User: The target is a disulfide oxidoreductase from Paraliobacillus.
Target sequence: MVNLTVYGAGEICPSCVNAPSSKETYEWLQAAVSRKFPNYNQIQFMYVDIFQQANNKQNQQWINKIKEEELFYPVIVVDNEFISEGNPRIKTIYQVLEQKIDADA
Starting minibinder sequence: SNMTLEEAFEKLVEVLKEHAENKKKAEEGLAALQAILEEAGGNALEALYALEEYVGEVDFEELFDEPVEEEEVDAVEDKMNDLLMAIMIEAKNQ

Backbone model:
């Protein structure tokens, strides 16, 4: 089981003409990862809005880093490991997931 | 928006050309992208999925014939990745 969480916000894109929202980034990542690993179905995807009440301490720690401007949303976390902030590089996401999938085999 | 898949592909090609210091490797990368479009046989969605796979697997340092600063490699990767993401999101919203 691999947990991929995107922490994002639906608002505030000061210069976001044609920039994707955090939710659009999440939806693309979910689809792209599914296309890349079509035979691996043990990835749990989660989108967390940083302005909603956190439901556990791990989510709260990442939300705090974003609200304190230590990290810039969207933030991608895999199994509680920081992977990316801002626009994610799909190659980085694939490389991390390949390692997790290989370790699970 | 009225950006076509072909226009988006041409922009990816321009990014590769603009930042390649050694044109020969940039031309090889360009040929690889053009081959993806030709192999898709005019199926726009299939071409987009193949491009997504290419960007996810390519070794961006190998697009330069000579060693360059890491920041130059990162800039090319970021531009290609950001353009891919924008294209894929726009295509899904249609």
């Amino acid at each position: 089981m691999v947990n991929l969480t995107v922490y994002g916000a639906g608002e505030i894109c000061p210069s976001c003409v044609n920039a994707p929202s955090s939710k659009e980034t999440y939806e693309w990542l979910q689809a792209a990862v599914s296309r890349k690993f079509p035979n691996y179905n043990q990835i749990q995807f989660m989108y967390v809005d940083i302005f909603q009440q956190a439901n556990n301490k791990q989510n709260q720690q990442w939300i705090n880093k974003i609200k304190e401007e230590e990290l810039f949303y969207p933030v991608i976390v895999v199994d509680n490991e920081f992977i990316s902030e801002g626009n994610p590089r799909i190659k980085t996401i694939y490389q991390v997931l390949e390692q997790k999938i290989d370790a699970d085999a | 928006s009225n950006m076509t898949l072909e226009e988006a592909f041409e922009k990816l090609v321009e990014v590769l050309k603009e930042h390649a210091e050694n044109k020969k490797k940039a031309e090889e990368g360009l040929a690889a992208l053009q081959a993806i479009l030709e192999e898709a046989g005019g199926n726009a969605l299939e071409a987009l999925y193949a491009l997504e796979e290419y960007v996810g697997e390519v070794d961006f340092e190998e697009l330069f014939d000579e060693p360059v600063e890491e920041e130059e490699v990162d800039a090319v990767e970021d531009k290609m990745n950001d353009l891919l993401m924008a294209i894929m999101i726009e295509a899904k919203n249609q």

Reply: All structures and binding effects here are predicted by computation, not measured in a laboratory.

User: Would the binder edits E52->D and D74->I strengthen its grip on the target?

Reply: No, the predicted grip is far weaker. E52, in helix 3, hydrogen-bonds to target W28, touches A32 and forms a salt bridge with R35. D74, in helix 4, pairs with target R89. The variant has no reliable placement, perhaps because aspartate has less reach and isoleucine has no charge. The starting design remains the baseline.

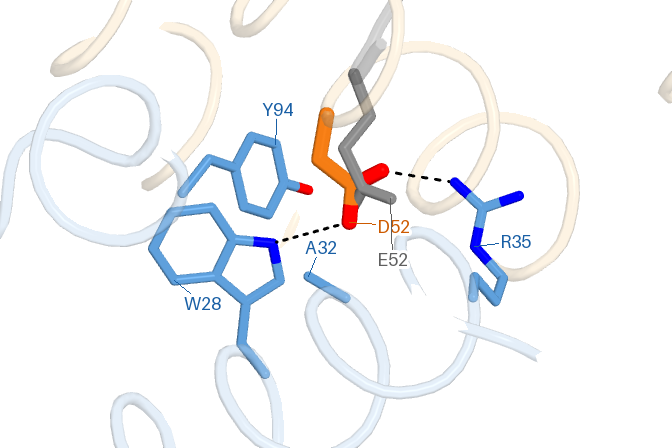
E52->D near target W28, A32 and R35, with the old side chain gray, the new one orange and target residues blue. These views use one predicted model apiece and draw its polar contacts as dashes; the text counts only contacts that most of the models share.

User: Are A26->K and M88->A likely to make the binder stickier?

Reply: Yes, it is predicted to be stickier. Position 26, in helix 2, has no lasting target contact either way. In helix 4, A88 still touches target W28, as methionine does. Binder V55 and L84 gain contact with target I90, while binder E77 loses its salt bridge to target R89. The smaller alanine may let the helices settle better, though neither edit is tested alone. Both enter the baseline.

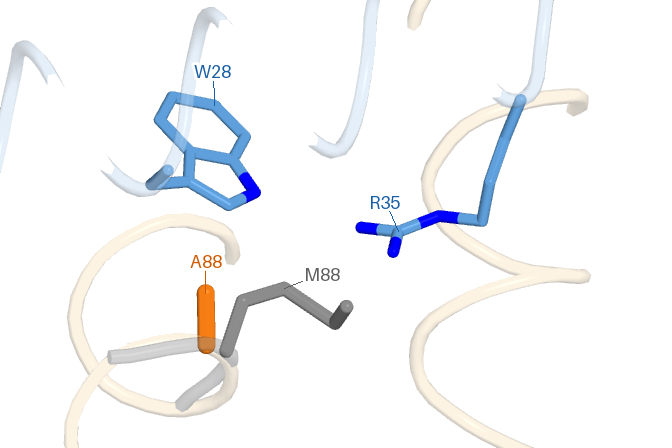
M88->A beside target W28 and R35.

User: What are V55->N and G56->W, both in helix 3, likely to do to binding?

Reply: Diminish it, by the prediction. G56 only grazes the target, whereas tryptophan lies against target K36, K91, Y94, Q95 and E98, and both new residues make backbone hydrogen bonds with K91. But V55's nonpolar contact with target I90 goes, as do binder L84's contact there and binder E57's salt bridge to target K36. The added surface apparently does not repay those losses.

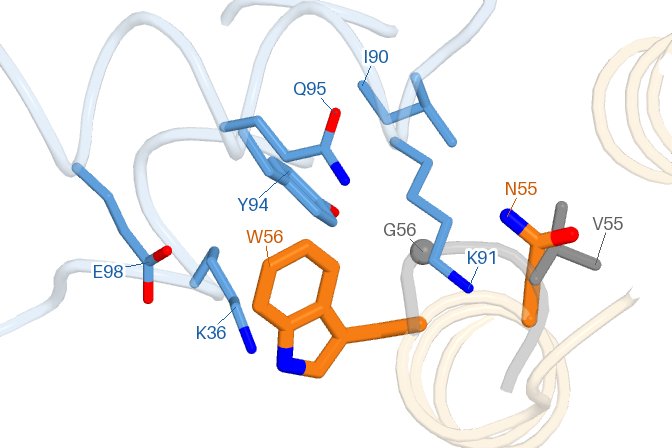
V55->N and G56->W among target K36, I90, K91 and Y94.

User: Is the variant with V58->E and K92->Y a gain, a loss or neutral?

Reply: A large predicted loss. V58, in a loop, makes a backbone hydrogen bond with target K91, and K92, in helix 4, forms a salt bridge with target E27. The variant finds no dependable binding position. Tyrosine cannot supply lysine's positive charge, which may be part of the reason.

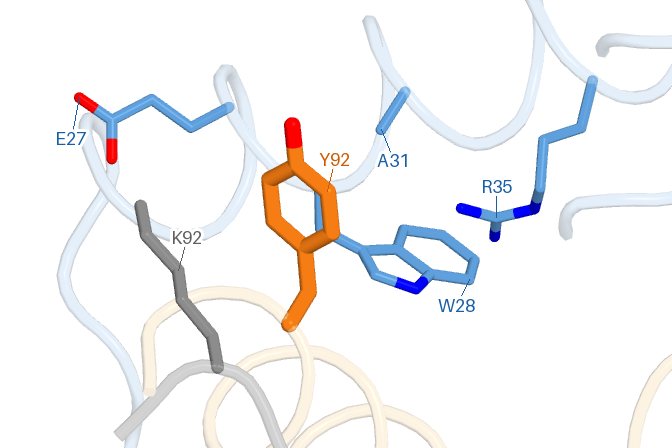
K92->Y near target E27, W28 and R35.

User: How do E52->Y and I89->V look for binding?

Reply: Poor; modelled binding deteriorates sharply. Y52 touches target A32 and I90 but lacks glutamate's bonds to W28 and R35. In helix 4, V89 meets target N18 and A19 in place of P20 and E24. Binder L84 and M85 also lose target W28, suggesting that the nonpolar center of the interface is disturbed.

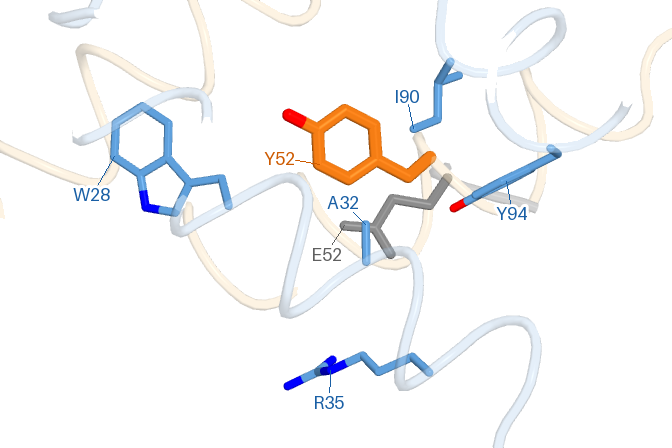
E52->Y among target W28, A32, R35 and I90.

User: Would A88->L and I89->G strengthen the grip?

Reply: No, the computed grip weakens greatly. L88 touches target P20 as well as W28, but G89 gives up isoleucine's hold on target P20 and E24 and merely brushes N18. Glycine also tends to destabilize helices, and leucine may crowd a spot that suits alanine. Either could contribute.

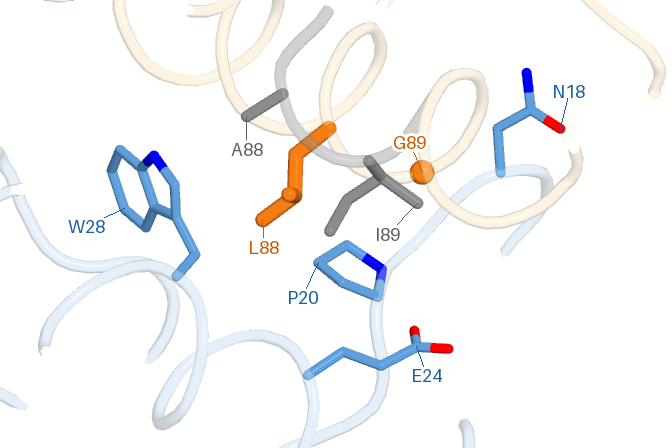
A88->L and I89->G near target N18, P20, E24 and W28.

User: Are S1->T and M85->L likely to make it stickier?

Reply: No, predicted binding is about unchanged. At the binder's N-terminus, threonine makes fuller contact with target N18 than serine does. In helix 4, L85 keeps methionine's contacts with target P20 and W28 but drops N87 and P88. Another nonpolar side chain seems tolerable here, but the baseline keeps S1 and M85.

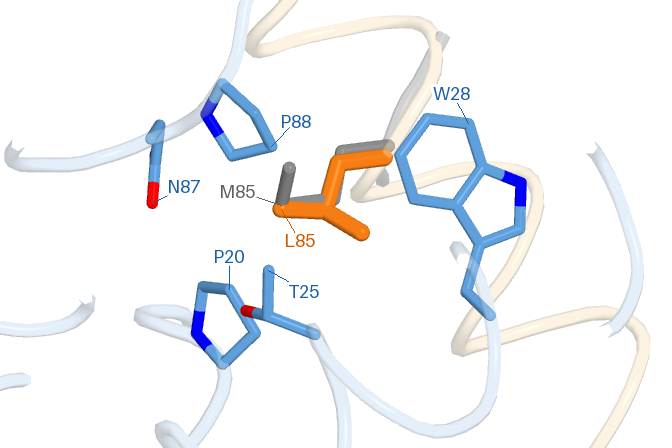
M85->L near target P20, W28, N87 and P88.

User: What are E53->R and N81->Q likely to do?

Reply: Enhance binding, according to the prediction. Position 53, in helix 3, has no persistent target contact before or after. In helix 4, N81 touches target R89 and hydrogen-bonds to the I90 backbone. The longer Q81 bonds to the backbones of both P88 and I90 and rests against P88, R89 and I90. Binder E52 also gains target I90, though binder L84, M85 and I89 shed some contact. Glutamine's reach is a plausible cause, but R53 may contribute. Both join the baseline.

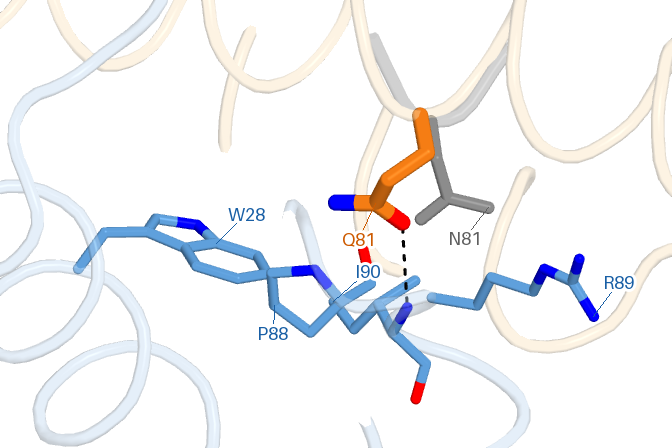
N81->Q beside target P88, R89 and I90.

User: How would you label the variant with S1->P and V58->N: gain, loss or neutral?

Reply: Loss, and the predicted drop is large. P1, like serine, only skims target N18, and N58 keeps the backbone bond with target K91. Elsewhere, binder E77 gains a salt bridge to target K91, but binder E52 loses its bond to target W28, and both E52 and V55 leave target I90. Valine may help position the neighboring helix 3.

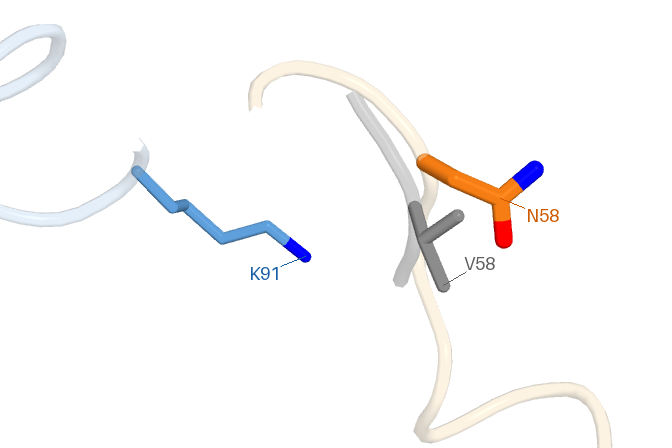
V58->N beside target K91.

User: How do L63->F and K92->L look?

Reply: Poor; predicted binding declines. Loop position 63 stays clear of the target with either residue. L92 loses lysine's salt bridge to target E27 and finds no replacement, and binder V55 loses target I90. The missing charge is a reasonable suspect.

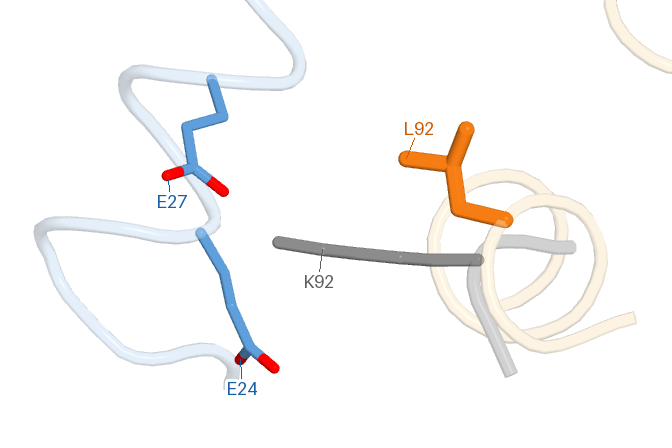
K92->L near target E24 and E27.

User: Would V58->A together with K92->L strengthen the grip?

Reply: No, the modelled grip weakens. A58 retains the backbone bond with target K91, but the salt bridge to target E27 is gone again. Binder E52 and V55 lose target I90, while binder E77 pairs with target K91. Two setbacks sharing K92->L point toward lysine's value without isolating it.

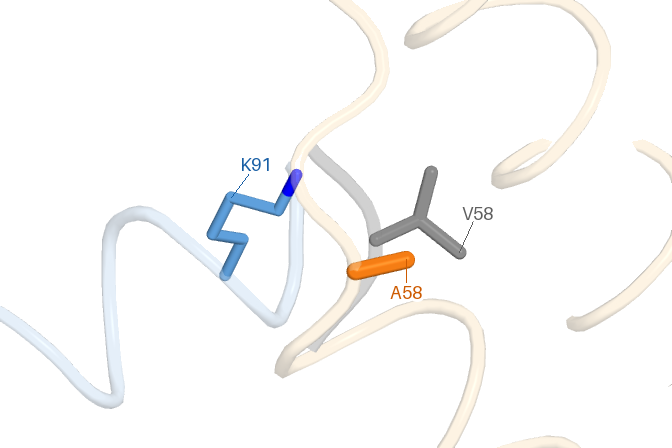
V58->A beside target K91.

User: Are V58->A and P67->D likely to make it stickier?

Reply: No, it is expected to be far less sticky. A58 again keeps its backbone bond, and loop position 67 has no regular target contact either way. Binder E52 and V55 lose target I90, and binder Q81 no longer rests against target P88. Removing proline may loosen the loop, but the contacts do not explain so large a drop.

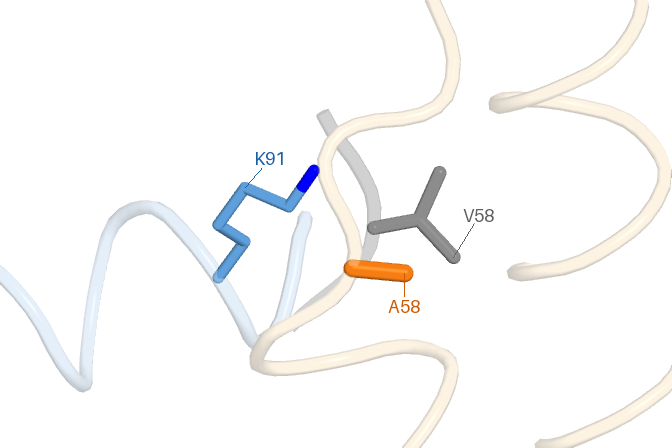
V58->A next to target K91.

User: What are D82->Y and I89->A likely to do?

Reply: Greatly diminish predicted binding. D82, in helix 4, hydrogen-bonds to target N87, whereas tyrosine only grazes N18 and N87. A89 no longer reaches target P20. Binder D78 and Q81 pick up target N87, but that apparently cannot replace what is lost.

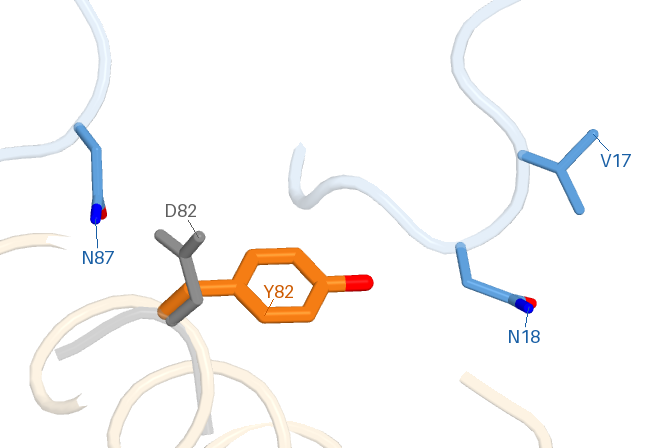
D82->Y near target V17, N18 and N87.

User: Do F60->L and K92->E make a gain, a loss or a neutral variant?

Reply: A large computed loss. Loop residue F60 has only glancing contact with target K91, while K92 pairs with target E27. The variant cannot be placed reliably. Glutamate at 92 could turn that attraction into repulsion, and losing F60 might also affect the binder's fold.

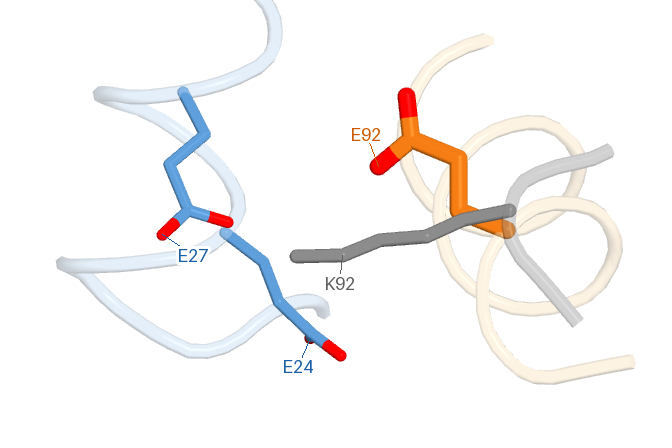
K92->E near target E24 and E27, with the variant overlaid on the earlier design's pose.

User: How do E52->Y and E77->Y look?

Reply: Poor; predicted binding falls steeply. E52 bonds to target W28 and R35, and E77, in helix 4, lies against target R89. No trustworthy complex emerges with the tyrosines. Bulky, neutral rings may suit these arginine-facing sites less well than acids do.

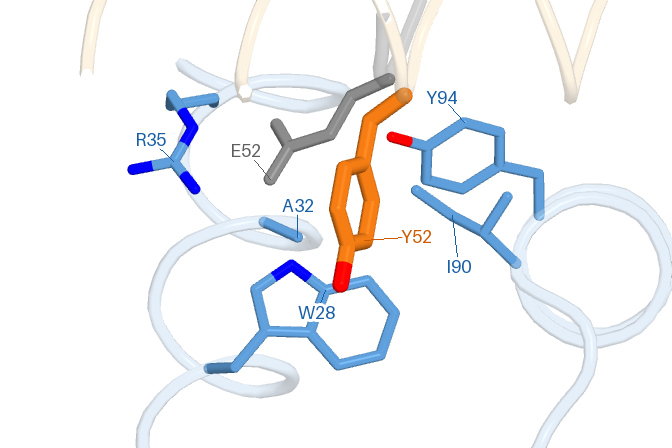
E52->Y near target W28, A32, R35 and I90, with the variant overlaid on the earlier design's pose.

User: Would E77->K and A88->V strengthen the grip?

Reply: No, the expected grip is much weaker. The baseline sets E77 against target R89 and A88 against target W28, but the variant has no settled binding position. Lysine may be repelled by target R89 and K91, and branched valine is less suited to a helix than alanine.

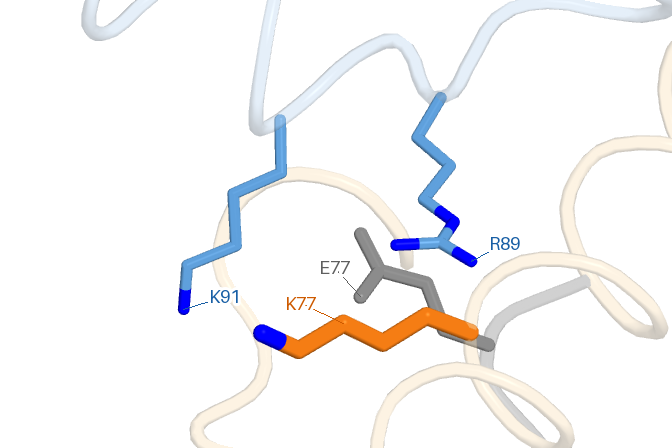
E77->K near target R89 and K91, with the variant overlaid on the earlier design's pose.

User: Are G56->R and D82->A likely to make it stickier?

Reply: No, the prediction is far less sticky. G56 lightly brushes target I90, K91 and Y94, and D82 bonds to target N87. The variant's placement is uncertain. Arginine would bring bulk and positive charge near target K91, while alanine's side chain cannot hydrogen-bond.

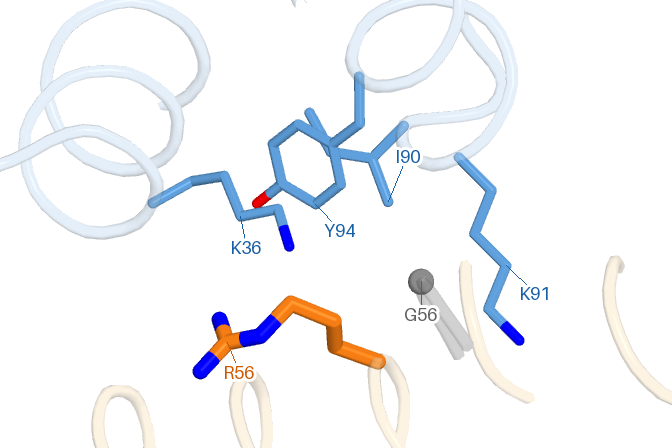
G56->R among target K36, I90, K91 and Y94.

User: What are E52->L and K92->V likely to do?

Reply: Sharply diminish binding, as modelled. Nonpolar side chains cannot reproduce E52's bonds to target W28 and R35 or K92's bridge to target E27. That may be why the variant finds no convincing position on the target.

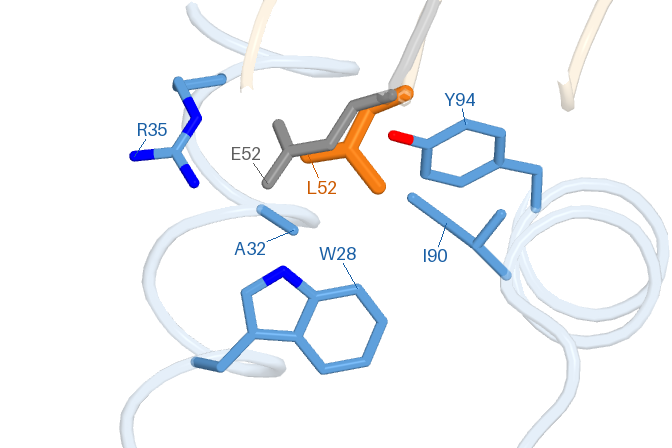
E52->L near target W28, A32, R35 and I90, with the variant overlaid on the earlier design's pose.

User: Which design is best overall?

Reply: The baseline carrying A26->K, E53->R, N81->Q and M88->A. It is predicted to bind far better than the starting design, and its interface is modelled with confidence.
Final sequence: SNMTLEEAFEKLVEVLKEHAENKKKKEEGLAALQAILEEAGGNALEALYALERYVGEVDFEELFDEPVEEEEVDAVEDKMQDLLMAIAIEAKNQ

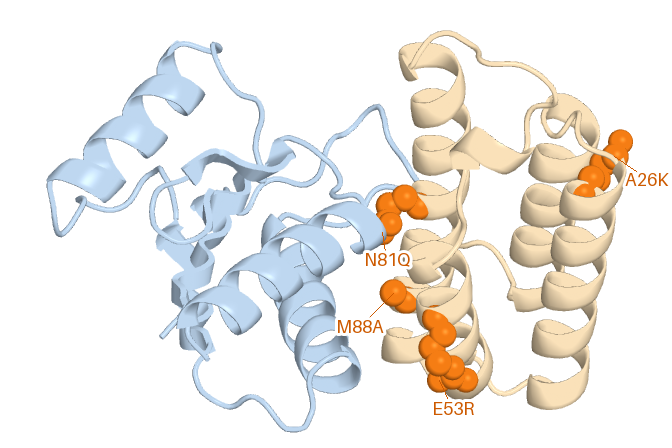
The final complex, with the target pale blue, the binder pale orange and side chains that differ from the start as orange spheres.

User: What does this target want from a binder?

Reply: The predictions favor a nonpolar center ringed by matched polar groups, though the paired edits leave each position's share uncertain. Binder L84, M85 and a small A88 cover target W28, with M85 and I89 against P20. Leucine appears acceptable at 85. Binder V55 meets target I90, and V58 seems to support that arrangement while its backbone bonds to target K91.

Around this center, the predictions favor glutamate at binder 52 for target W28 and R35, with binder Y49 also against R35, and lysine at 92 for target E27. Acids at binder 74, 77 and 78 face target R89. Glutamine at 81 reaches the target's P88 and I90 backbone, and aspartate at 82 bonds to target N87.

They argue against removing or reversing those charges, shortening E52, shrinking I89, replacing V58, or adding bulk at 56 or 88. Extra contact elsewhere is not predicted to help when it costs these interactions.